The target is an AP2 domain-containing protein from the Bacteroidota/Chlorobiota group.

Target sequence: MDEHPHPDAFEELPRHISYVPQGRGSGLQVRIWRGGETYQKFFALSRFASPDDCLFAARAWRDLTLSELPGPDAHREHAEGTRRKISEKMTRTGIRGLGFQVGKKGGKFRMYATVQWRDDEQNKSRMRSLHAHGIEGAANQLSRVLVDKIPAHADADPADLADRCATALRQLISRIYEAGSYPPSRHGHEEERYDVLARFVREHDDLPVDEDGILSGSG

Starting nanobody, numbered sequentially along its chain: QVQLVESGGGLVQAGGSLRLSCAASGSISSLYVRGWYRQAPGKQRELVAAIYSNGRTMYADSVKGRFTISRDNAKNTVYLQMNSLKPGDTAVYYCNLIDFSRGGSNTYWGQGTQVTVSS

Folding the sequences together gives this model.
């Protein structure tokens, strides 16, 4: 039931491009995260003669947008030179029940999204590694938990809530990255936590490169 | 509204050259892709070459090293220089524009120009 077929042309999509099977029509979502901002555009399949034409348009927009943005490493160098005020509020998602942390598990710091609730006087939680599931994957899974377990969300559309959760997580991570340090806590390790977050940000941004193997001789 | 007008097609012997032109009328935004597609009888349309608004170019593997896309911004025209033509290059060639304006993406096509390569 949860699996939606995709055109063969979308079997292996380039970075920053994902298939959206439903909602306002199926198509390709381009999403680029740089400098604390999200750059995005949707390419509906119905607007193109073929899936290949849709993919070409999405790639073209992605490549043009990336070419006008600084590279992923530029934010790390800039952030290290910046003095910014950081508060514990910078790790708040703004969505009831949804948490974020760079936490230690198995001796390593990793990025997590969490949901916490009480069930018959017991504290319960669900946690998703952003390294394992991505921001979108974690948001989709945890939004279902929020609807099921958090009374404030009981009547929410899970897809709409998932979009809100993903947006909140991206904005939160961006704010911390731009600030150049992880918010202080009683547990410390802000430098290590920031390094993990900054590496995550860099690994999810790309420079415009010859991914398609055809960009030749322009200059 | 944008109109695209191709010219420069024709009959040429294998090994010969042709230069296609595509003039655009109307306003084009600062963010776009212009390109050439071709369609042989009984085949699906395929991308041949593209030039991005930032000047980068892209070529199909089958034409790399033989075809060159270029543009003249003052004339609002893109060109396809086709060298070392082969009978397999015989097709109707269409120019294309994808305009990424703020209100959405608009795709425009020319009417096509025939290129025939004889052996």
């Amino acid at each position: 039931m949860d699996e939606h077929p995709h055109p063969d042309a979308f079997e292996e999509l380039p970075r920053h491009i994902s298939y959206v099977p439903q909602g306002r029509g199926s198509g390709l979502q381009v999403r680029i995260w740089r400098g604390g901002e999200t750059y995005q555009k949707f390419f509906a399949l119905s607007r193109f003669a073929s899936p290949d034409d849709c993919l070409f348009a999405a790639r073209a927009w992605r490549d043009l947008t990336l070419s006008e943005l600084p590279g992923p490493d530029a934010h790390r160098e800039h952030a290290e030179g910046t003095r910014r005020k950081i508060s514990e509020k910078m790790t708040r998602t703004g969505i009831r029940g949804l948490g974020f942390q760079v936490g230690k598990k198995g001796g390593k710091f990793r990025m997590y999204a969490t949901v916490q609730w009480r069930d018959d006087e017991q504290n319960k939680s669900r946690m998703r590694s952003l390294h394992a599931h991505g921001i979108e994957g974690a948001a989709n899974q945890l939004s279902r938990v929020l609807v099921d377990k958090i009374p404030a969300h009981a009547d929410a559309d899970p897809a709409d809530l998932a979009d809100r959760c993903a947006t909140a997580l991206r904005q939160l991570i961006s704010r911390i990255y731009e600030a150049g340090s992880y918010p202080p806590s009683r547990h410390g390790h802000e430098e290590e936590r920031y390094d993990v977050l900054a590496r995550f940000v860099r690994e999810h941004d790309d420079l415009p490169v010859d991914e398609d193997g055809i960009l030749s001789g322009s200059g | 509204q944008v109109q695209l007008v191709e010219s420069g097609g024709g009959l040429v012997q294998a090994g010969g050259s042709l230069r296609l032109s595509c003039a655009a009328s109307g306003s084009i935004s600062s963010l776009y892709v212009r390109g050439w597609y071709r369609q042989a009888p009984g085949k699906q349309r395929e991308l041949v070459a593209a030039i991005y608004s930032n000047g980068r170019t892209m070529y199909a593997d089958s034409v790399k090293g033989r075809f060159t896309i270029s543009r003249d911004n003052a004339k609002n025209t893109v060109y396809l220089q086709m060298n070392s033509l082969k009978p397999g290059d015989t097709a109707v060639y269409y120019c294309n524009l994808i305009d990424f304006s703020r209100g959405g993406s608009n795709t425009y096509w020319g009417q096509g120009t025939q290129v025939t390569v004889s052996s």

All structures and binding outcomes here are computed predictions, not measurements.

## Variant 1: Phe100

The binder's Phe100, in CDR3, rests against target Lys41, Phe43, Ala60, Trp61 and Leu64. True or false: relative to the starting design, our first reference, changing phenylalanine 100 to tryptophan is predicted to favor binding?

False; predicted binding is far weaker. No reliable bound arrangement emerges, perhaps because the larger ring overfills this mostly hydrophobic site.

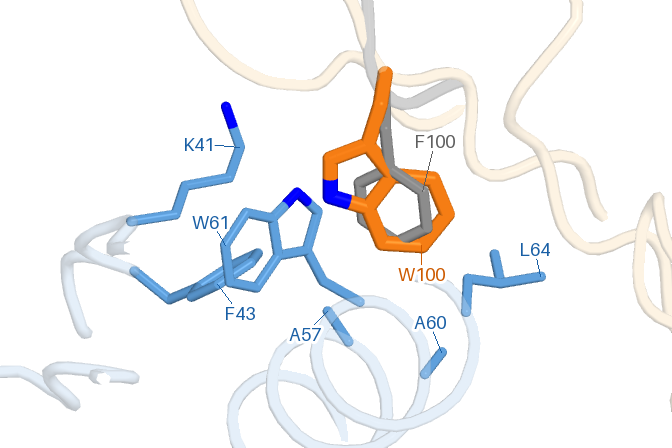
Phenylalanine 100 (gray) to tryptophan (orange), overlaid on the reference pose, with target Lys41, Phe43, Ala60, Trp61 and Leu64 in blue. These views use one predicted model apiece and draw its polar contacts as dashes; the text goes by what most predictions agree on, which may be fewer bonds.

## Variant 2: Tyr32

The binder's Tyr32, in CDR1, only grazes target Leu64. Does changing tyrosine 32 to arginine improve modelled binding?

No, it is predicted to bind worse, and cannot be placed with confidence. So faint a contact explains little; the ring may instead support the binder's own loops.

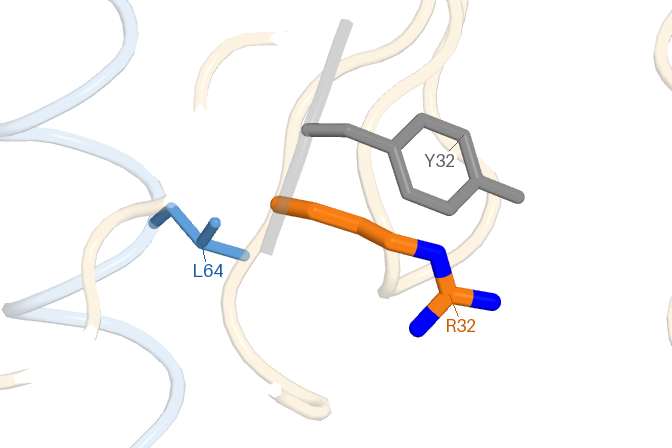
Tyrosine 32 to arginine, with target Leu64.

## Variant 3: Tyr52

In CDR2, the binder's Tyr52 lies against target Ala60 and Leu64. Would weaker binding be expected from tyrosine 52 to valine?

Yes, much weaker binding is predicted, with no convincing pose. Valine is hydrophobic but probably too short to cover the surface that the ring reaches.

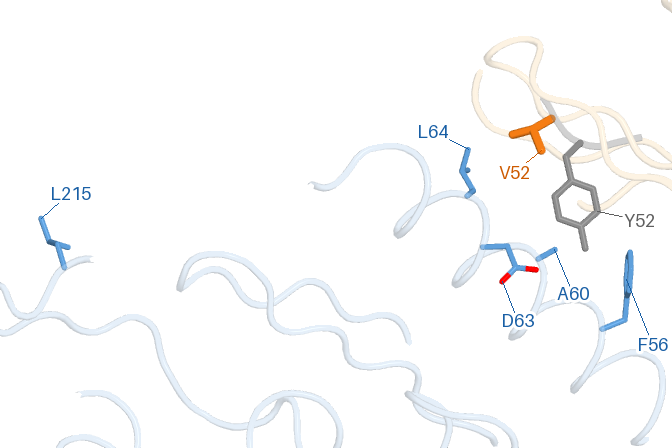
Tyrosine 52 to valine, with target Phe56, Ala60, Asp63 and Leu64.

## Variant 4: Tyr32 and Gly55

The binder's Tyr32 brushes target Leu64, while its Gly55, in CDR2, makes no lasting contact. True or false: tyrosine 32 to methionine plus glycine 55 to lysine is expected to favor binding?

False; the pair is predicted to disfavor it, and the pose is uncertain. Losing either the ring or glycine's backbone freedom could be responsible.

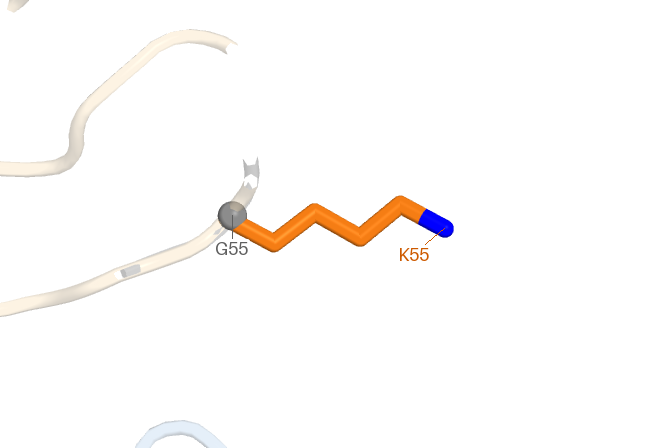
Glycine 55 to lysine, overlaid on the reference pose, with no target residue nearby.

## Variant 5: Ser53

The binder's Ser53, in CDR2, scarcely meets target Leu64. Is serine 53 to glycine predicted to make a better binder?

No, computed binding falls sharply, leaving no dependable pose. The contact does not explain this, though glycine might loosen the loop carrying Tyr52.

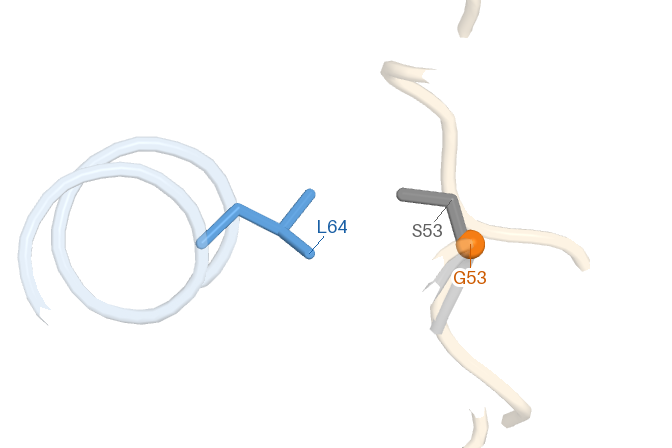
Serine 53 to glycine, overlaid on the reference pose, with target Leu64.

## Variant 6: Arg56

The binder's Arg56, in CDR2, has no consistent partner on the target. Is the arginine 56 to isoleucine variant expected to bind less well than the reference?

Yes, weaker binding is predicted. Isoleucine finds no steady partner either, so contacts offer no explanation; the lost positive charge may matter.

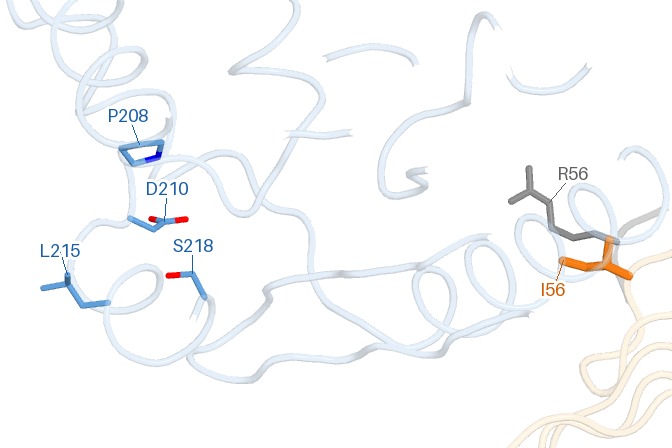
Arginine 56 to isoleucine, with target Pro208, Asp210, Leu215 and Ser218.

## Variant 7: Tyr32

True or false: changing the binder's tyrosine 32 to threonine, where the ring skims target Leu64, is predicted to favor binding?

False; modelled binding weakens and the placement is unreliable. Threonine keeps a hydroxyl, which suggests that the aromatic ring is the useful part of tyrosine.

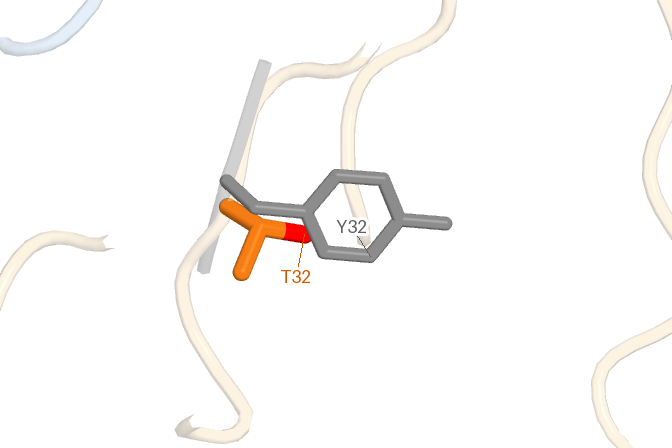
Tyrosine 32 to threonine, with no target residue close enough to show.

## Variant 8: Ser101

The binder's Ser101, in CDR3, holds no stable contact with the target. Does serine 101 to proline strengthen computed binding?

Yes, predicted binding goes up, and this variant becomes the reference. The backbone of Pro101 hydrogen-bonds to target Lys41. Proline restricts backbone rotation and plausibly holds the loop in a shape suited to that bond.

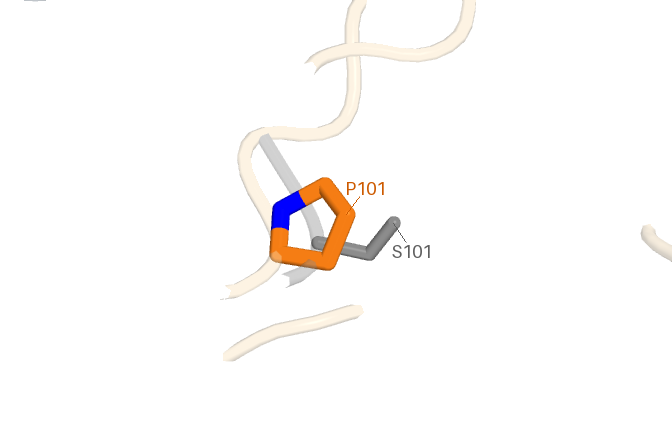
Serine 101 to proline, with no target residue close enough to show.

## Variant 9: Phe100

The binder's Phe100 now nestles against target Phe43, Ala60, Trp61 and Leu64. Would poorer binding be expected from phenylalanine 100 to tyrosine?

Yes, weaker binding is predicted. The pose shifts, and Tyr100 retains only target Ala60. The binder's Val33 gains contact with that same alanine, but Pro101 loses its bond to target Lys41. The added hydroxyl probably fits poorly in a snug, nonpolar site.

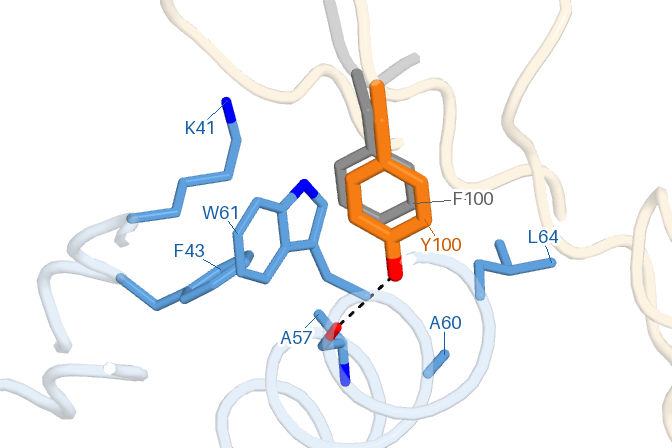
Phenylalanine 100 to tyrosine, with target Lys41, Phe43, Ala60, Trp61 and Leu64.

## Variant 10: Val33

In CDR1, the binder's Val33 presses on target Phe56. True or false: valine 33 to threonine is expected to favor binding?

False; it is predicted to disfavor binding strongly, with no trustworthy pose. The side chains are similar in shape, so the likely cost is putting a hydroxyl where a methyl meets an aromatic ring.

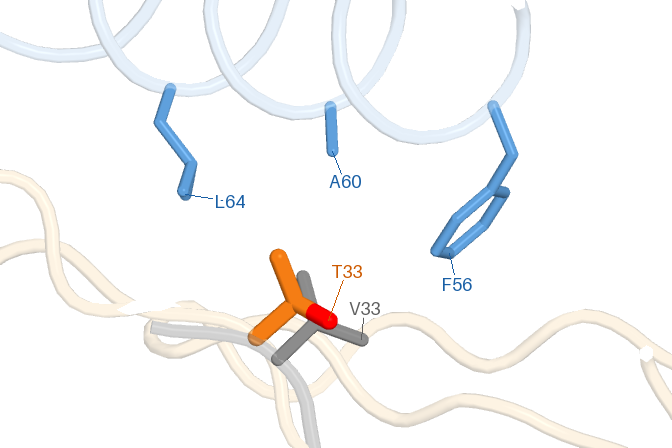
Valine 33 to threonine, with target Phe56, Ala60 and Leu64.

## Variant 11: Val33 and Ser53

The binder's Val33 contacts target Phe56, and its Ser53 grazes target Leu64. Does valine 33 to alanine with serine 53 to glutamate improve predicted binding?

No, modelled binding is far worse and the pose is unresolved. Alanine may cover too little of Phe56, or glutamate may disturb CDR2; their effects cannot be separated.

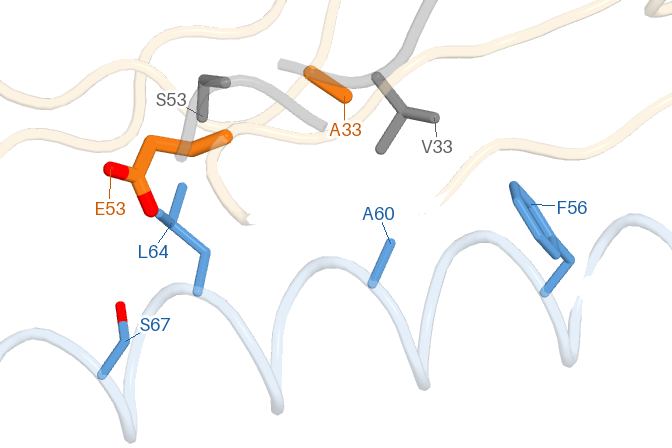
Valine 33 to alanine and serine 53 to glutamate, with target Phe56, Ala60, Leu64 and Ser67.

## Variant 12: Tyr52 and Ser105

The binder's Tyr52 covers target Ala60 and Leu64. Its Ser105, in CDR3, rests on target Phe43 and makes a backbone hydrogen bond to target Arg47. Should tyrosine 52 to arginine with serine 105 to glycine weaken predicted binding?

Yes, a large loss is expected, and no clear pose emerges. A charge on the nonpolar patch, a floppier CDR3, or both could be the cause.

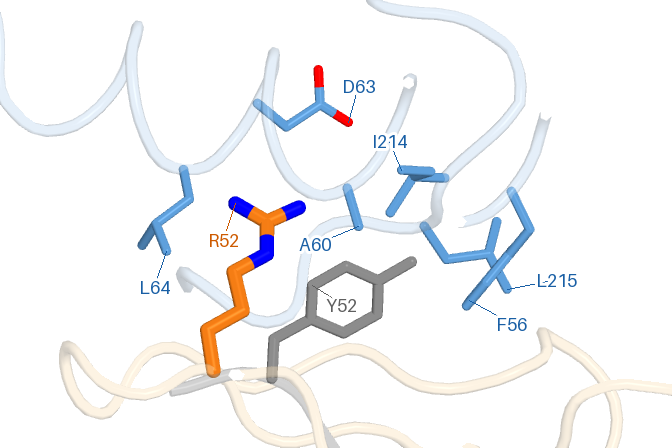
Tyrosine 52 to arginine, with target Phe56, Ala60, Asp63 and Leu64.

## Variant 13: Tyr52

The binder's Tyr52 still lies on target Ala60 and Leu64. True or false: with Pro101 present, tyrosine 52 to valine is expected to favor binding?

False; predicted binding again drops steeply, without a credible pose. The gain in CDR3 apparently cannot make up for the missing ring.

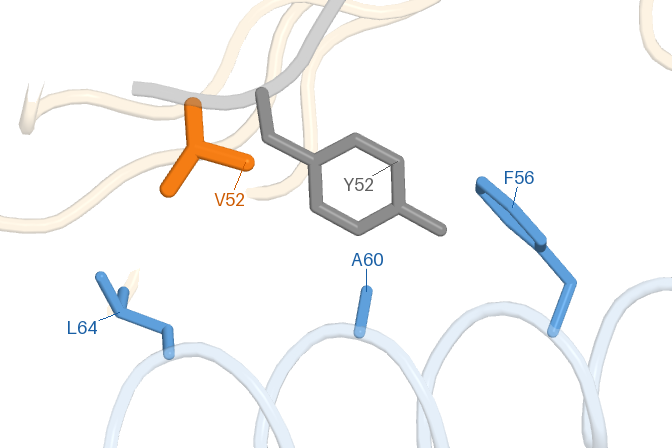
Tyrosine 52 to valine, with target Phe56, Ala60 and Leu64.

## Variant 14: Tyr32 and Gly103

The binder's Tyr32 and Gly103 (CDR3) lightly touch target Leu64 and Lys41, respectively. Does tyrosine 32 to tryptophan with glycine 103 to phenylalanine improve predicted binding?

Yes, computed binding rises, and both substitutions join Pro101 in the reference. Their own contacts stay marginal, while the binder's Val33 gains packing against target Ala60. An indirect effect on loop shape is plausible, but neither substitution can be credited alone.

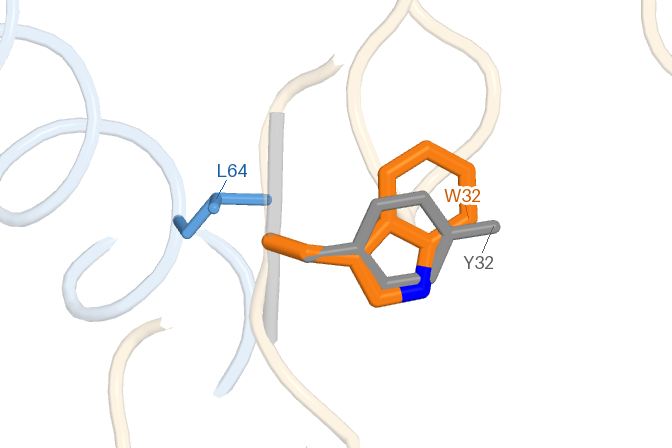
Tyrosine 32 to tryptophan, with target Leu64.

## Variant 15: Phe100 and Gly104

The binder's Phe100 sits among target Phe43, Ala57, Ala60, Trp61 and Leu64, and its Gly104 backbone hydrogen-bonds to target Lys41. Would weaker binding be expected from phenylalanine 100 to tyrosine with glycine 104 to valine?

Yes, far weaker binding is predicted, with no reliable placement. Tyrosine alone is unfavorable in variant 9, and valine may also strain the loop near Lys41, though its share is unknown.

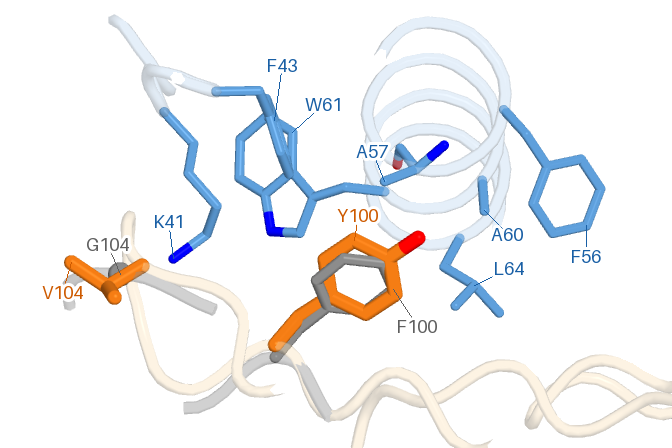
Phenylalanine 100 to tyrosine and glycine 104 to valine, overlaid on the reference pose, with target Lys41, Phe43, Ala60, Trp61 and Leu64.

## Variant 16: Ser105

In the current reference, the binder's Ser105 only brushes target Phe43 and Phe48. True or false: serine 105 to valine is expected to favor binding?

True; predicted binding improves, and the substitution is kept. Val105 packs against both rings and forms a backbone hydrogen bond to target Arg47, although the binder's Val33 loses contact with target Ala60. Valine's methyl groups probably suit this aromatic patch better than a hydroxyl does.

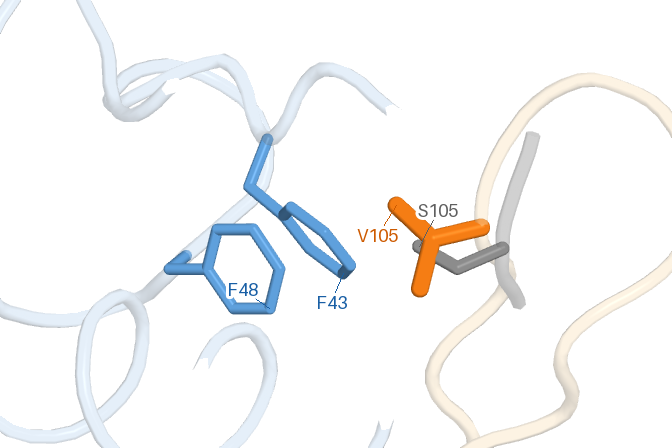
Serine 105 to valine, with target Phe43 and Phe48.

## What the predictions favor

The best design is variant 16, carrying Trp32, Pro101, Phe103 and Val105. It is predicted to bind far better than the start, with moderate confidence in the modelled interface.

Final sequence: QVQLVESGGGLVQAGGSLRLSCAASGSISSLWVRGWYRQAPGKQRELVAAIYSNGRTMYADSVKGRFTISRDNAKNTVYLQMNSLKPGDTAVYYCNLIDFPRFGVNTYWGQGTQVTVSS

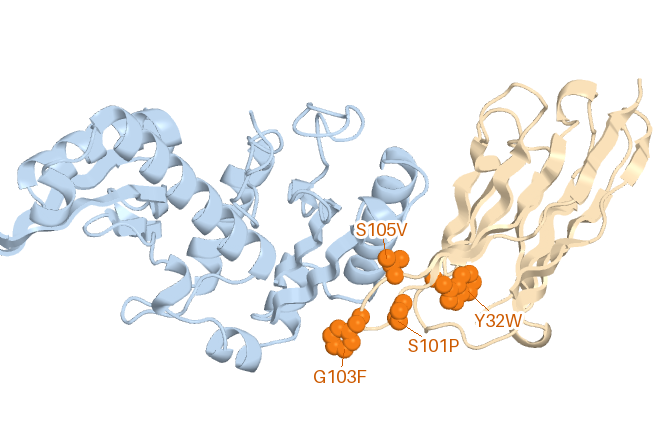
The final complex, with the target pale blue, the binder pale orange and the substituted side chains as orange spheres.

The predictions favor nonpolar coverage of the target's helical face at Phe56, Ala57, Ala60, Trp61 and Leu64. The binder's Val33, Leu47, Met58 and Ile98 gather on target Phe56, while its Leu31, Tyr52, Asn54 and Phe100 meet target Leu64. Hydrophobic Val105 extends the coverage to target Phe43 and Phe48.

Polar contacts complete the interface. The binder's backbone at 101, 102 and 104 hydrogen-bonds to target Lys41, and its Asn54 to target Ser67. Its Arg45 and Arg56 form salt bridges with target Asp53 and Asp63, respectively.

On the binder, the predictions favor phenylalanine at 100, tyrosine at 52, valine at 33 and 105, proline at 101 and probably an aromatic residue at 32. They argue against enlarging the ring at 100, adding a hydroxyl at 33 or 100, shortening the side chain at 52, or treating Ser53 and Arg56 as dispensable because their initial contacts look negligible.